Interviewer: What is the target?

Designer: The A component of a fructose-specific PTS enzyme II from Bacillales, possibly a single domain of it.

Interviewer: The target sequence is MKLAELLHKDVIKLDLSATSKEDAIKELIDLLDENGAIESKEGFEKDVYEREAQGMTGIGGGVAIPHGKSDAVRHTAIAIGRTKQPIGWETLDGKPVQAIILFAVRKEDEGNLHLKLLAKVAGALARDEVCAALLESNSKDDIIQAFDEQEGES

The starting 67-residue minibinder is RRRRRRFRLVGATFWPDDNVYFAPVEDDDGRLRYFLFEANEDGELEAVDDDYDDDSEEAKDLLEEAR

A model of the two together, with the target as the first chain:
């Protein structure tokens, strides 16, 4: 599965209304549900918070990568959001978050699929242009292209 | 003269259900890189994705020391 196959304009929202972590996660779950990826919003949200309780998902640089592996997911999907102002989040660098990448992973999918997706996102985030697009660009296409250049298609 | 790569561990988070460590490191140029490692049954760390180069061994060593 390539990351570019999961990223399209309908799963990107650069004007999240949320002013809290909880509201940001709810807004992104709503986005995934509108795109057909979610069987139960409440079930998936619960599984996201069970993961949040295990360790931090704020990886530094204003970016968080919350995720859930769940029976409430119809197909594996990613949503990207940016809040209008930095919000509180448990982060490895102690700073707030403004860009959020939410992974919804279907439990019956390949046993390490979420780790493969996380690794691909981590590789992309090592590039300055990807981080700049997530935090500053007003173009969903720029964000998609930044991640697509990491993967390439032959 | 060869360029010497150094990494500084910024932090690490462990996700027990996945048995994985996610570790940001900072290189000499101030850039963040992100590494994922699984712990095997002996507690040794292995890189999740083979696309990472030799730098993953140094990041693994840093993370092992931090554990």
């Amino acid at each position: 599965m390539k990351l570019a196959e999961l990223l399209h304009k309908d799963v990107i929202k650069l004007d999240l209304s949320a002013t809290s972590k909880e509201d940001a996660i709810k807004e992104l779950i709503d986005l995934l549900d509108e795109n057909g990826a979610i069987e139960s919003k409440e079930g998936f949200e619960k599984d996201v918070y069970e993961r949040e309780a295990q360790g931090m998902t704020g990886i530094g640089g204003g970016v968080a990568i919350p995720h859930g592996k769940s029976d409430a997911v119809r197909h594996t999907a990613i949503a990207i959001g940016r809040t209008k102002q930095p919000i509180g989040w448990e982060t490895l660098d102690g700073k707030p978050v403004q860009a959020i990448i939410l992974f919804a992973v279907r439990k019956e999918d390949e046993g390490n699929l979420h780790l493969k997706l996380l690794a691909k996102v981590a590789g992309a985030l090592a590039r300055d242009e990807v981080c700049a697009a997530l935090l500053e660009s007003n173009s969903k296409d720029d964000i998609i292209q930044a991640f697509d250049e990491q993967e390439g298609e032959s | 003269r060869r360029r010497r790569r150094r990494f500084r561990l910024v932090g690490a988070t462990f996700w027990p259900d996945d048995n994985v460590y996610f570790a940001p490191v900072e290189d000499d140029d101030g850039r963040l890189r992100y590494f994922l490692f699984e712990a095997n049954e002996d507690g040794e760390l292995e890189a999740v994705d083979d696309d990472y180069d030799d730098d993953s061994e140094e990041a693994k060593d840093l993370l092992e020391e931090a554990r």

Where is the site?

Designer: The binder's strands cover a greasy target patch formed by I59, I65 and helical residues L115, L118 and A122. A binder loop reaches the target's polar R51, Q54 and H114. All binding effects here are estimated from computed structures, with no experimental test.

Interviewer: Taking the start as our template, what does F14L/D17E/E38Q do to the strength of the complex?

Designer: It is predicted to weaken it greatly, leaving no reliable pose. Binder F14 and E38 only graze the target, whereas D17 hydrogen-bonds to target Q54. Longer glutamate might disturb that fit, but the substitutions aren't separated.

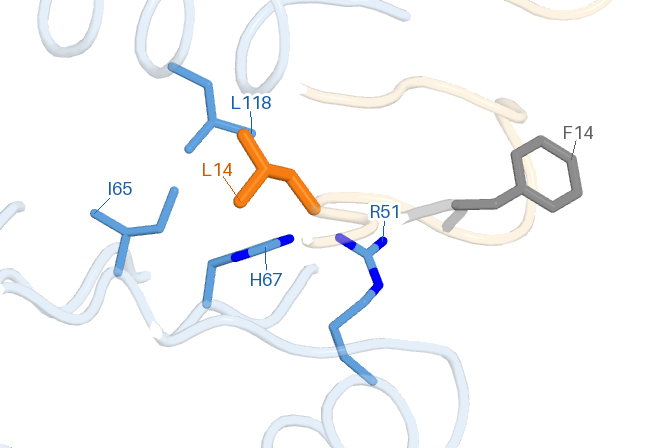
F14L overlaid on the template's pose near target R51, I65, H67 and L118, with the old side chain gray, the new orange and the target's residues blue. Throughout, dashed lines are the polar contacts of just the one model drawn; the text goes by what most predictions agree on, which may be fewer bonds.

Interviewer: If T13F/L36W/Y52A were built, would it beat the template?

Designer: Probably not; it falls far short, without a dependable modelled pose. Binder T13 hydrogen-bonds to target M56's backbone, L36 rests on target L118 and A119, and Y52 has no steady contact. The new aromatic rings may crowd the interface.

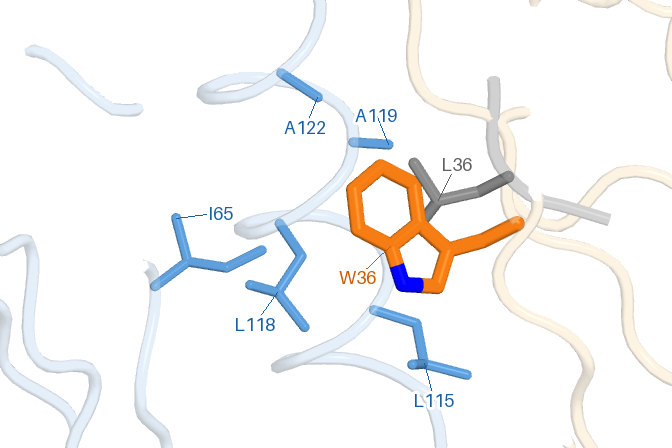
L36W beside target L115, L118, A119 and A122.

Interviewer: Does T13S/R31S/L36A hold the target as well as before?

Designer: No, its predicted hold is far poorer, and its placement uncertain. Binder R31 only brushes target D128, but shrinking T13 and L36 removes carbon that covers target M56, L92, L118 and A119, a plausible cost.

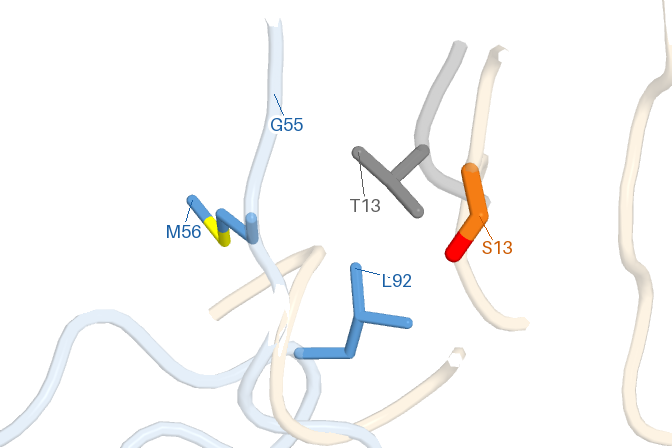
T13S overlaid on the template's pose near target G55, M56 and L92.

Interviewer: Should I worry that P16L/Y34D might wreck binding?

Designer: Yes, predicted binding is far worse, with no settled pose. Binder P16 leans on target Q54, and Y34 covers target I59, A122 and L125. Aspartate brings charge to a greasy patch, and losing proline may loosen the loop.

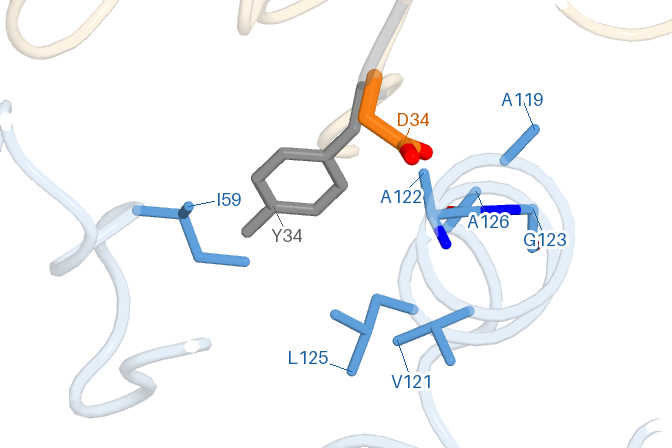
Y34D overlaid on the template's pose near target I59, A122 and L125.

Interviewer: How does W15Y/P16T/L36W affect the complex?

Designer: It is predicted to weaken it severely, and no pose is trustworthy. Binder W15 spans target R51, G55, I65, H67 and L118. Tyrosine may cover less, though the changes at P16 and L36 could also matter.

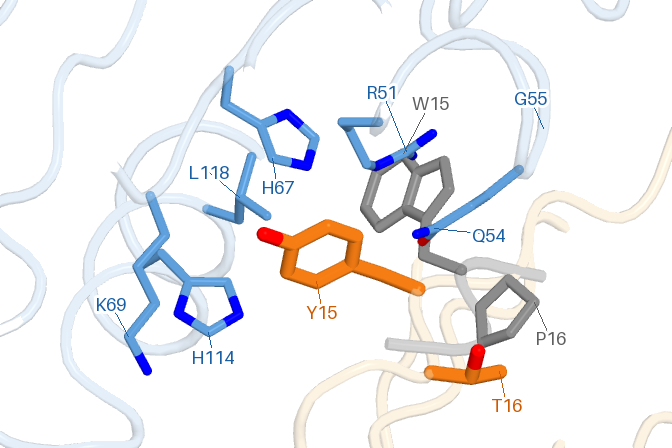
W15Y and P16T near target R51, Q54, G55 and H67.

Interviewer: Would V20I/L32I beat the template?

Designer: Probably not; it is predicted to fall far short, with no clear pose. Binder V20 sits against target L115, while L32 skims target L125 and A126. Room may be tight at position 20, but the contacts don't explain so large a drop.

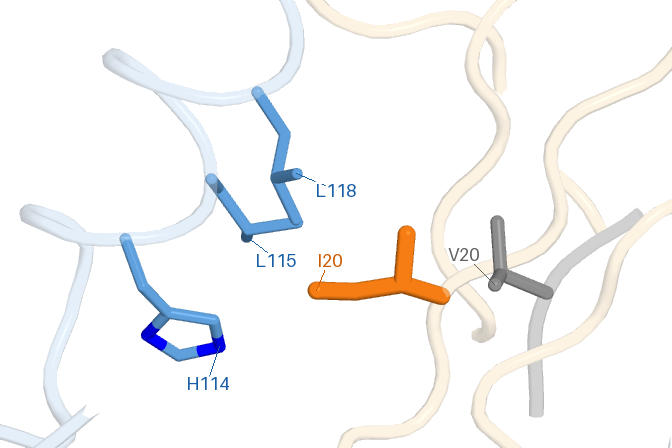
V20I beside target H114, L115 and L118.

Interviewer: Does D17E/F22I hold on as well?

Designer: No, far less well in the prediction, which cannot place it reliably. Binder F22 lies on target I59, I65 and A122. Branched isoleucine may fit there poorly, or glutamate may upset the bonds to target Q54.

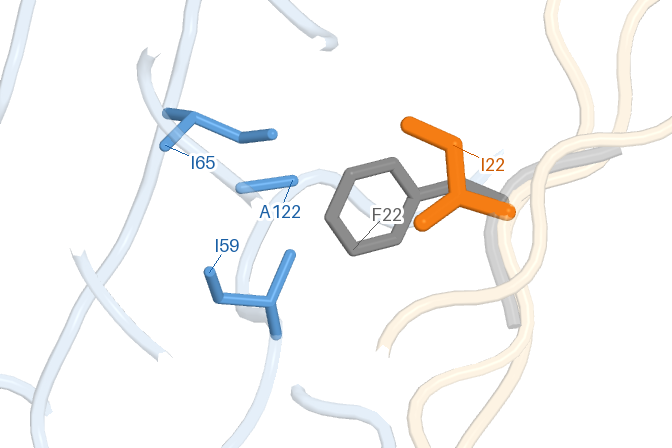
F22I overlaid on the template's pose near target I59, I65 and A122.

Interviewer: Should I fear for binding with A12Y/D29R?

Designer: No, it should enhance binding greatly, and this design becomes the template. Binder position 12 still just grazes target L92, and 29 still has no steady partner. Binder W15 gains target Q54 but loses I65 and L118. These contacts don't account for the gain.

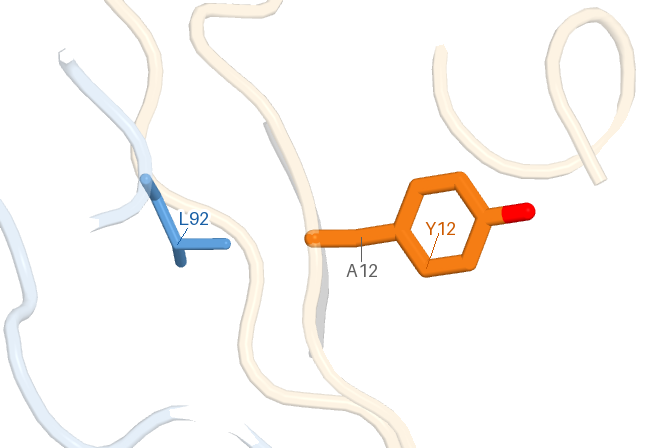
A12Y near target L92.

Interviewer: What does Y34A/S56A do to the complex?

Designer: It weakens it, by prediction. Binder Y34's cover of target I59, A122 and L125 shrinks to a faint touch on A122. Binder position 56 has no steady contact either way, so the missing ring is the likelier cause.

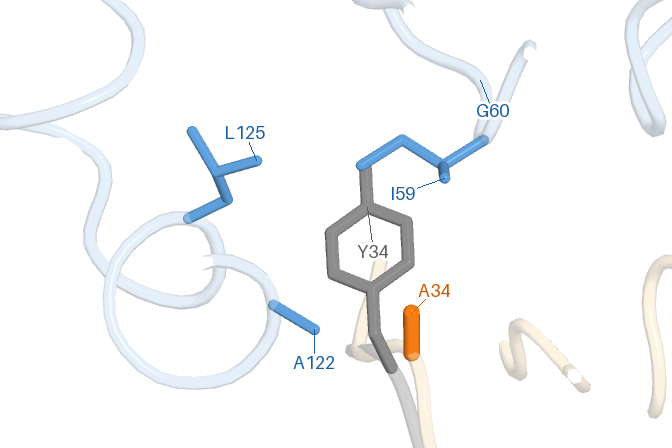
Y34A beside target I59, G60, A122 and L125.

Interviewer: Would D17E/D18T/F22W outdo the template?

Designer: Probably not; predicted binding is far weaker. Binder W22 adds contact with target L118, but E17 abandons target Q54 for a salt bridge with R51. Binder T18 loses aspartate's bridge to R51 and hydrogen bond to target H114. Extra packing apparently cannot offset the rearranged polar contacts.

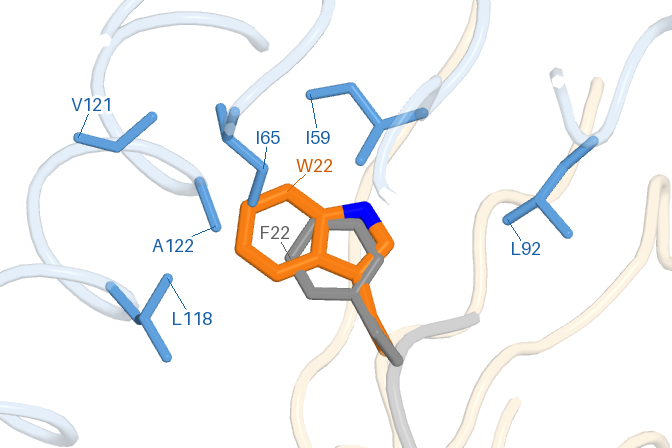
F22W among target I59, I65, L118 and A122.

Interviewer: Does V20A/F22M/P24A keep its hold?

Designer: Yes, and the predicted hold is better, making this the template. Binder A20 keeps target L115, M22 keeps I59 and I65 but loses A122, and A24 loosens on L92. Meanwhile, binder W15 regains target L118, L36 reaches L115, and Y34 hydrogen-bonds to G60's backbone. Smaller or more flexible side chains may let the sheet settle, though none earns individual credit.

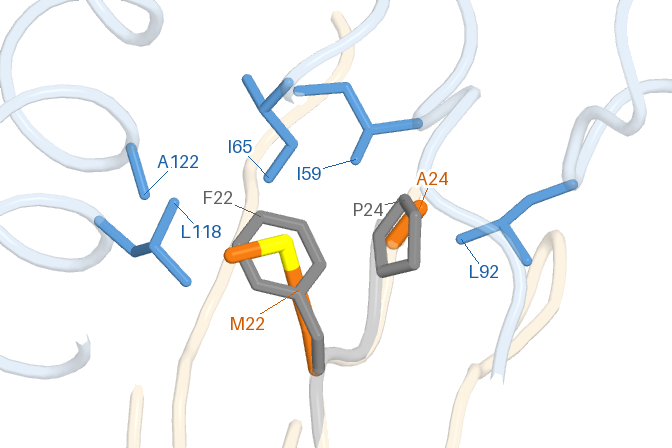
F22M and P24A near target I59, I65 and L92.

Interviewer: Might V10A/L36V spoil binding?

Designer: Yes, binding is predicted to worsen. Binder A10 loses target D93, while V36 retains L115, L118 and A119. Binder R31 loses its salt bridge to target D128, and Y34's hydrogen bond moves from target G60 to I59. Despite a new bond from binder E38 to target N112, the sheet may sit less snugly.

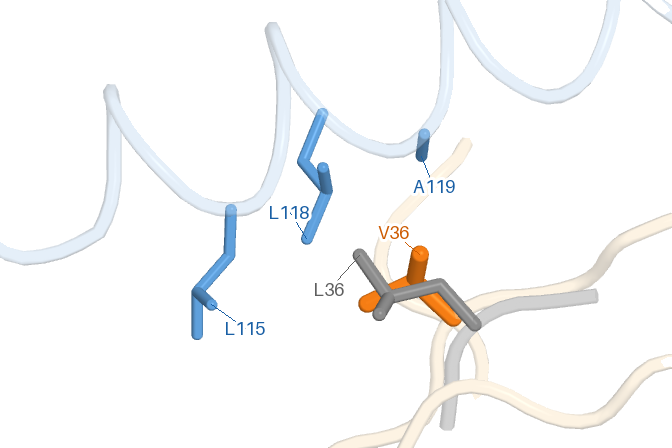
L36V against target L115, L118 and A119.

Interviewer: What does D18K/Y34F do to the complex's strength?

Designer: It is predicted to weaken it sharply, leaving no credible pose. Lysine puts positive charge where binder D18 pairs with target R51, inviting repulsion. Phenylalanine lacks Y34's hydroxyl, the likely donor to target G60. Either could matter.

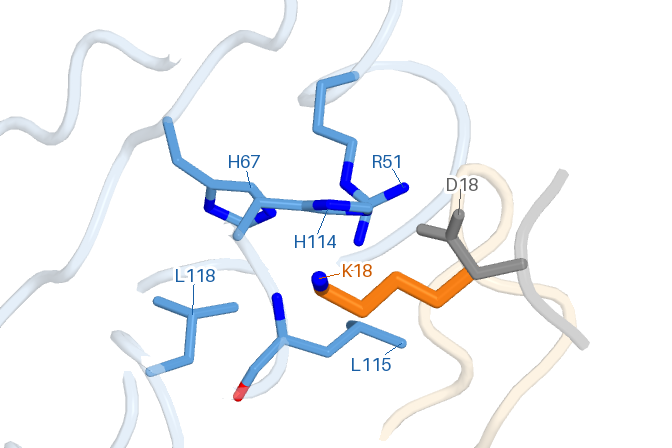
D18K overlaid on the template's pose near target R51, H114 and L115.

Interviewer: Would W15E/P16I/A24E beat the template?

Designer: Probably not; it falls far short, with no convincing predicted pose. It removes binder W15's broad ring and P16's rigidity beside target Q54, and puts charge near target I59 and L92. All could be costly.

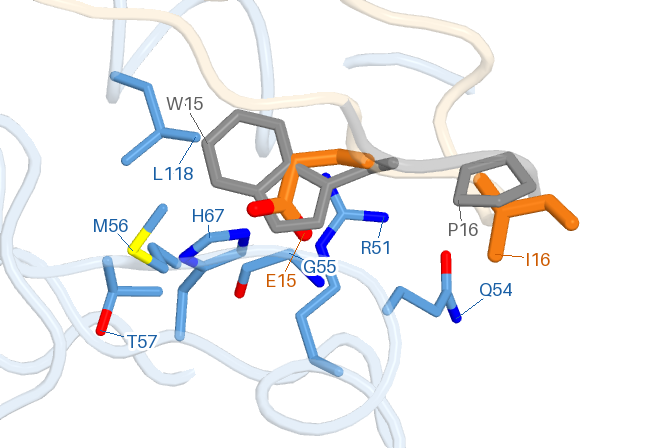
W15E and P16I overlaid on the template's pose near target R51, Q54, H67 and L118.

Interviewer: Does M22L/S56A hold on as well?

Designer: Yes, about as well in the prediction, so the template stays. Binder L22 keeps target I59 but loses I65, W15 loses target L118, and position 56 still has no steady contact. That tolerance of S56A supports blaming Y34A earlier.

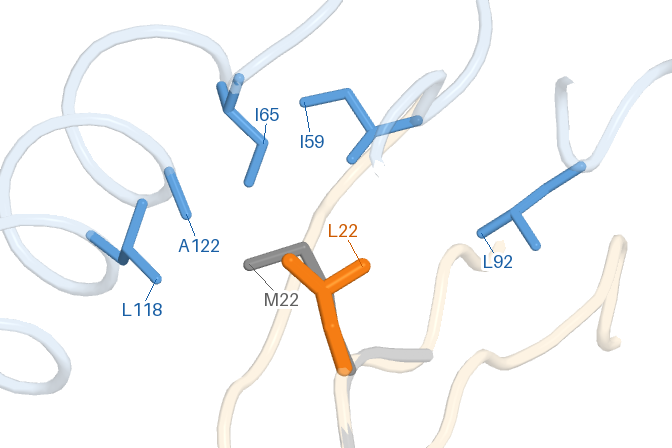
M22L near target I59, I65 and L118.

Interviewer: Should Y12W/D17E worry me?

Designer: Yes, predicted binding worsens. Binder W12 skims target L92 as tyrosine does, and E17 keeps the bonds to target Q54 while adding a salt bridge to R51. However, binder W15 loses target L118, and V48 loses K116 and A119. That lost packing may outweigh the new bridge.

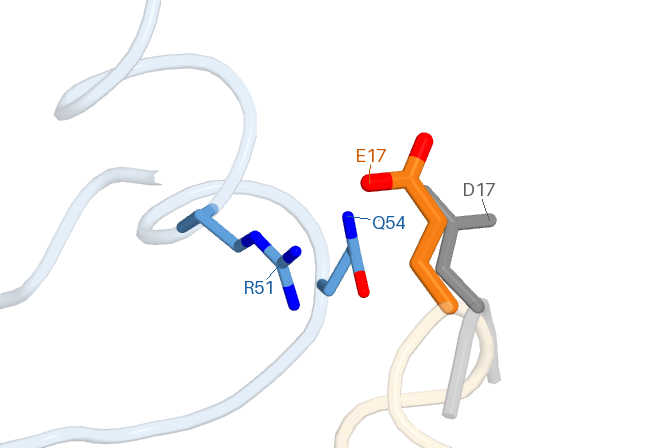
D17E beside target R51 and Q54.

Interviewer: What does D18A/R33K do to the complex?

Designer: It is predicted to weaken it greatly. Binder K33 retains contact with target A126, but A18 loses the bridge to target R51 and the hydrogen bond to H114. Binder D17 also loses a hydrogen bond to target Q54. Despite some new packing elsewhere, the missing aspartate seems the likely cause.

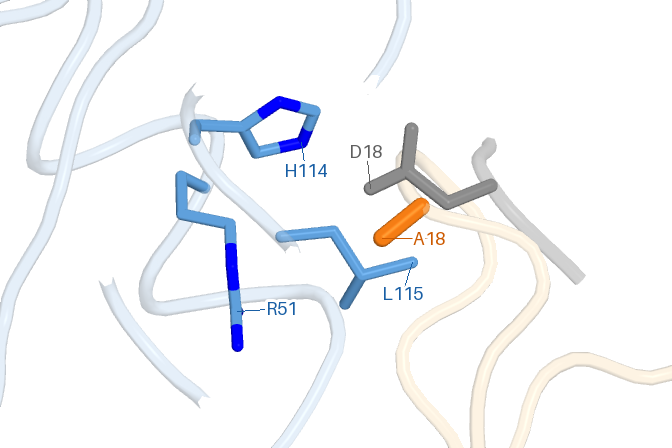
D18A near target R51, H114 and L115.

Interviewer: Which design is best overall?

Designer: A12Y/V20A/F22M/P24A/D29R, with a confidently modelled interface and far better predicted binding than the start.

Its sequence is RRRRRRFRLVGYTFWPDDNAYMAAVEDDRGRLRYFLFEANEDGELEAVDDDYDDDSEEAKDLLEEAR

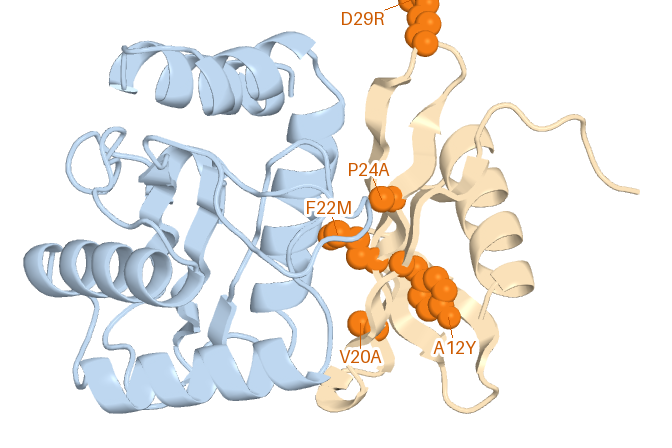
The final complex, with the target pale blue, the binder pale orange and side chains that differ from the start as orange spheres.

Interviewer: What does this target want from a binder?

Designer: The predictions favor a hydrophobic sheet beside a well-fitted polar loop. In the loop, they favor binder D18 facing target R51 and H114, with P16 and D17 against target Q54. On the sheet, they favor T13 at target M56, a broad W15 ring beside R51 and H67, Y34 over I59, A122 and L125, and leucine at 36 on the helix carrying L118.

They also favor alanine at binder positions 20 and 24, with methionine or leucine at 22, and the Y12/R29 pair, whose benefit is unexplained. They discourage removing the negative charge at 18, lengthening D17, shrinking W15 or Y34, resizing L36, and putting charge on the greasy patch. Since every design combines substitutions, these preferences for individual positions remain inferences.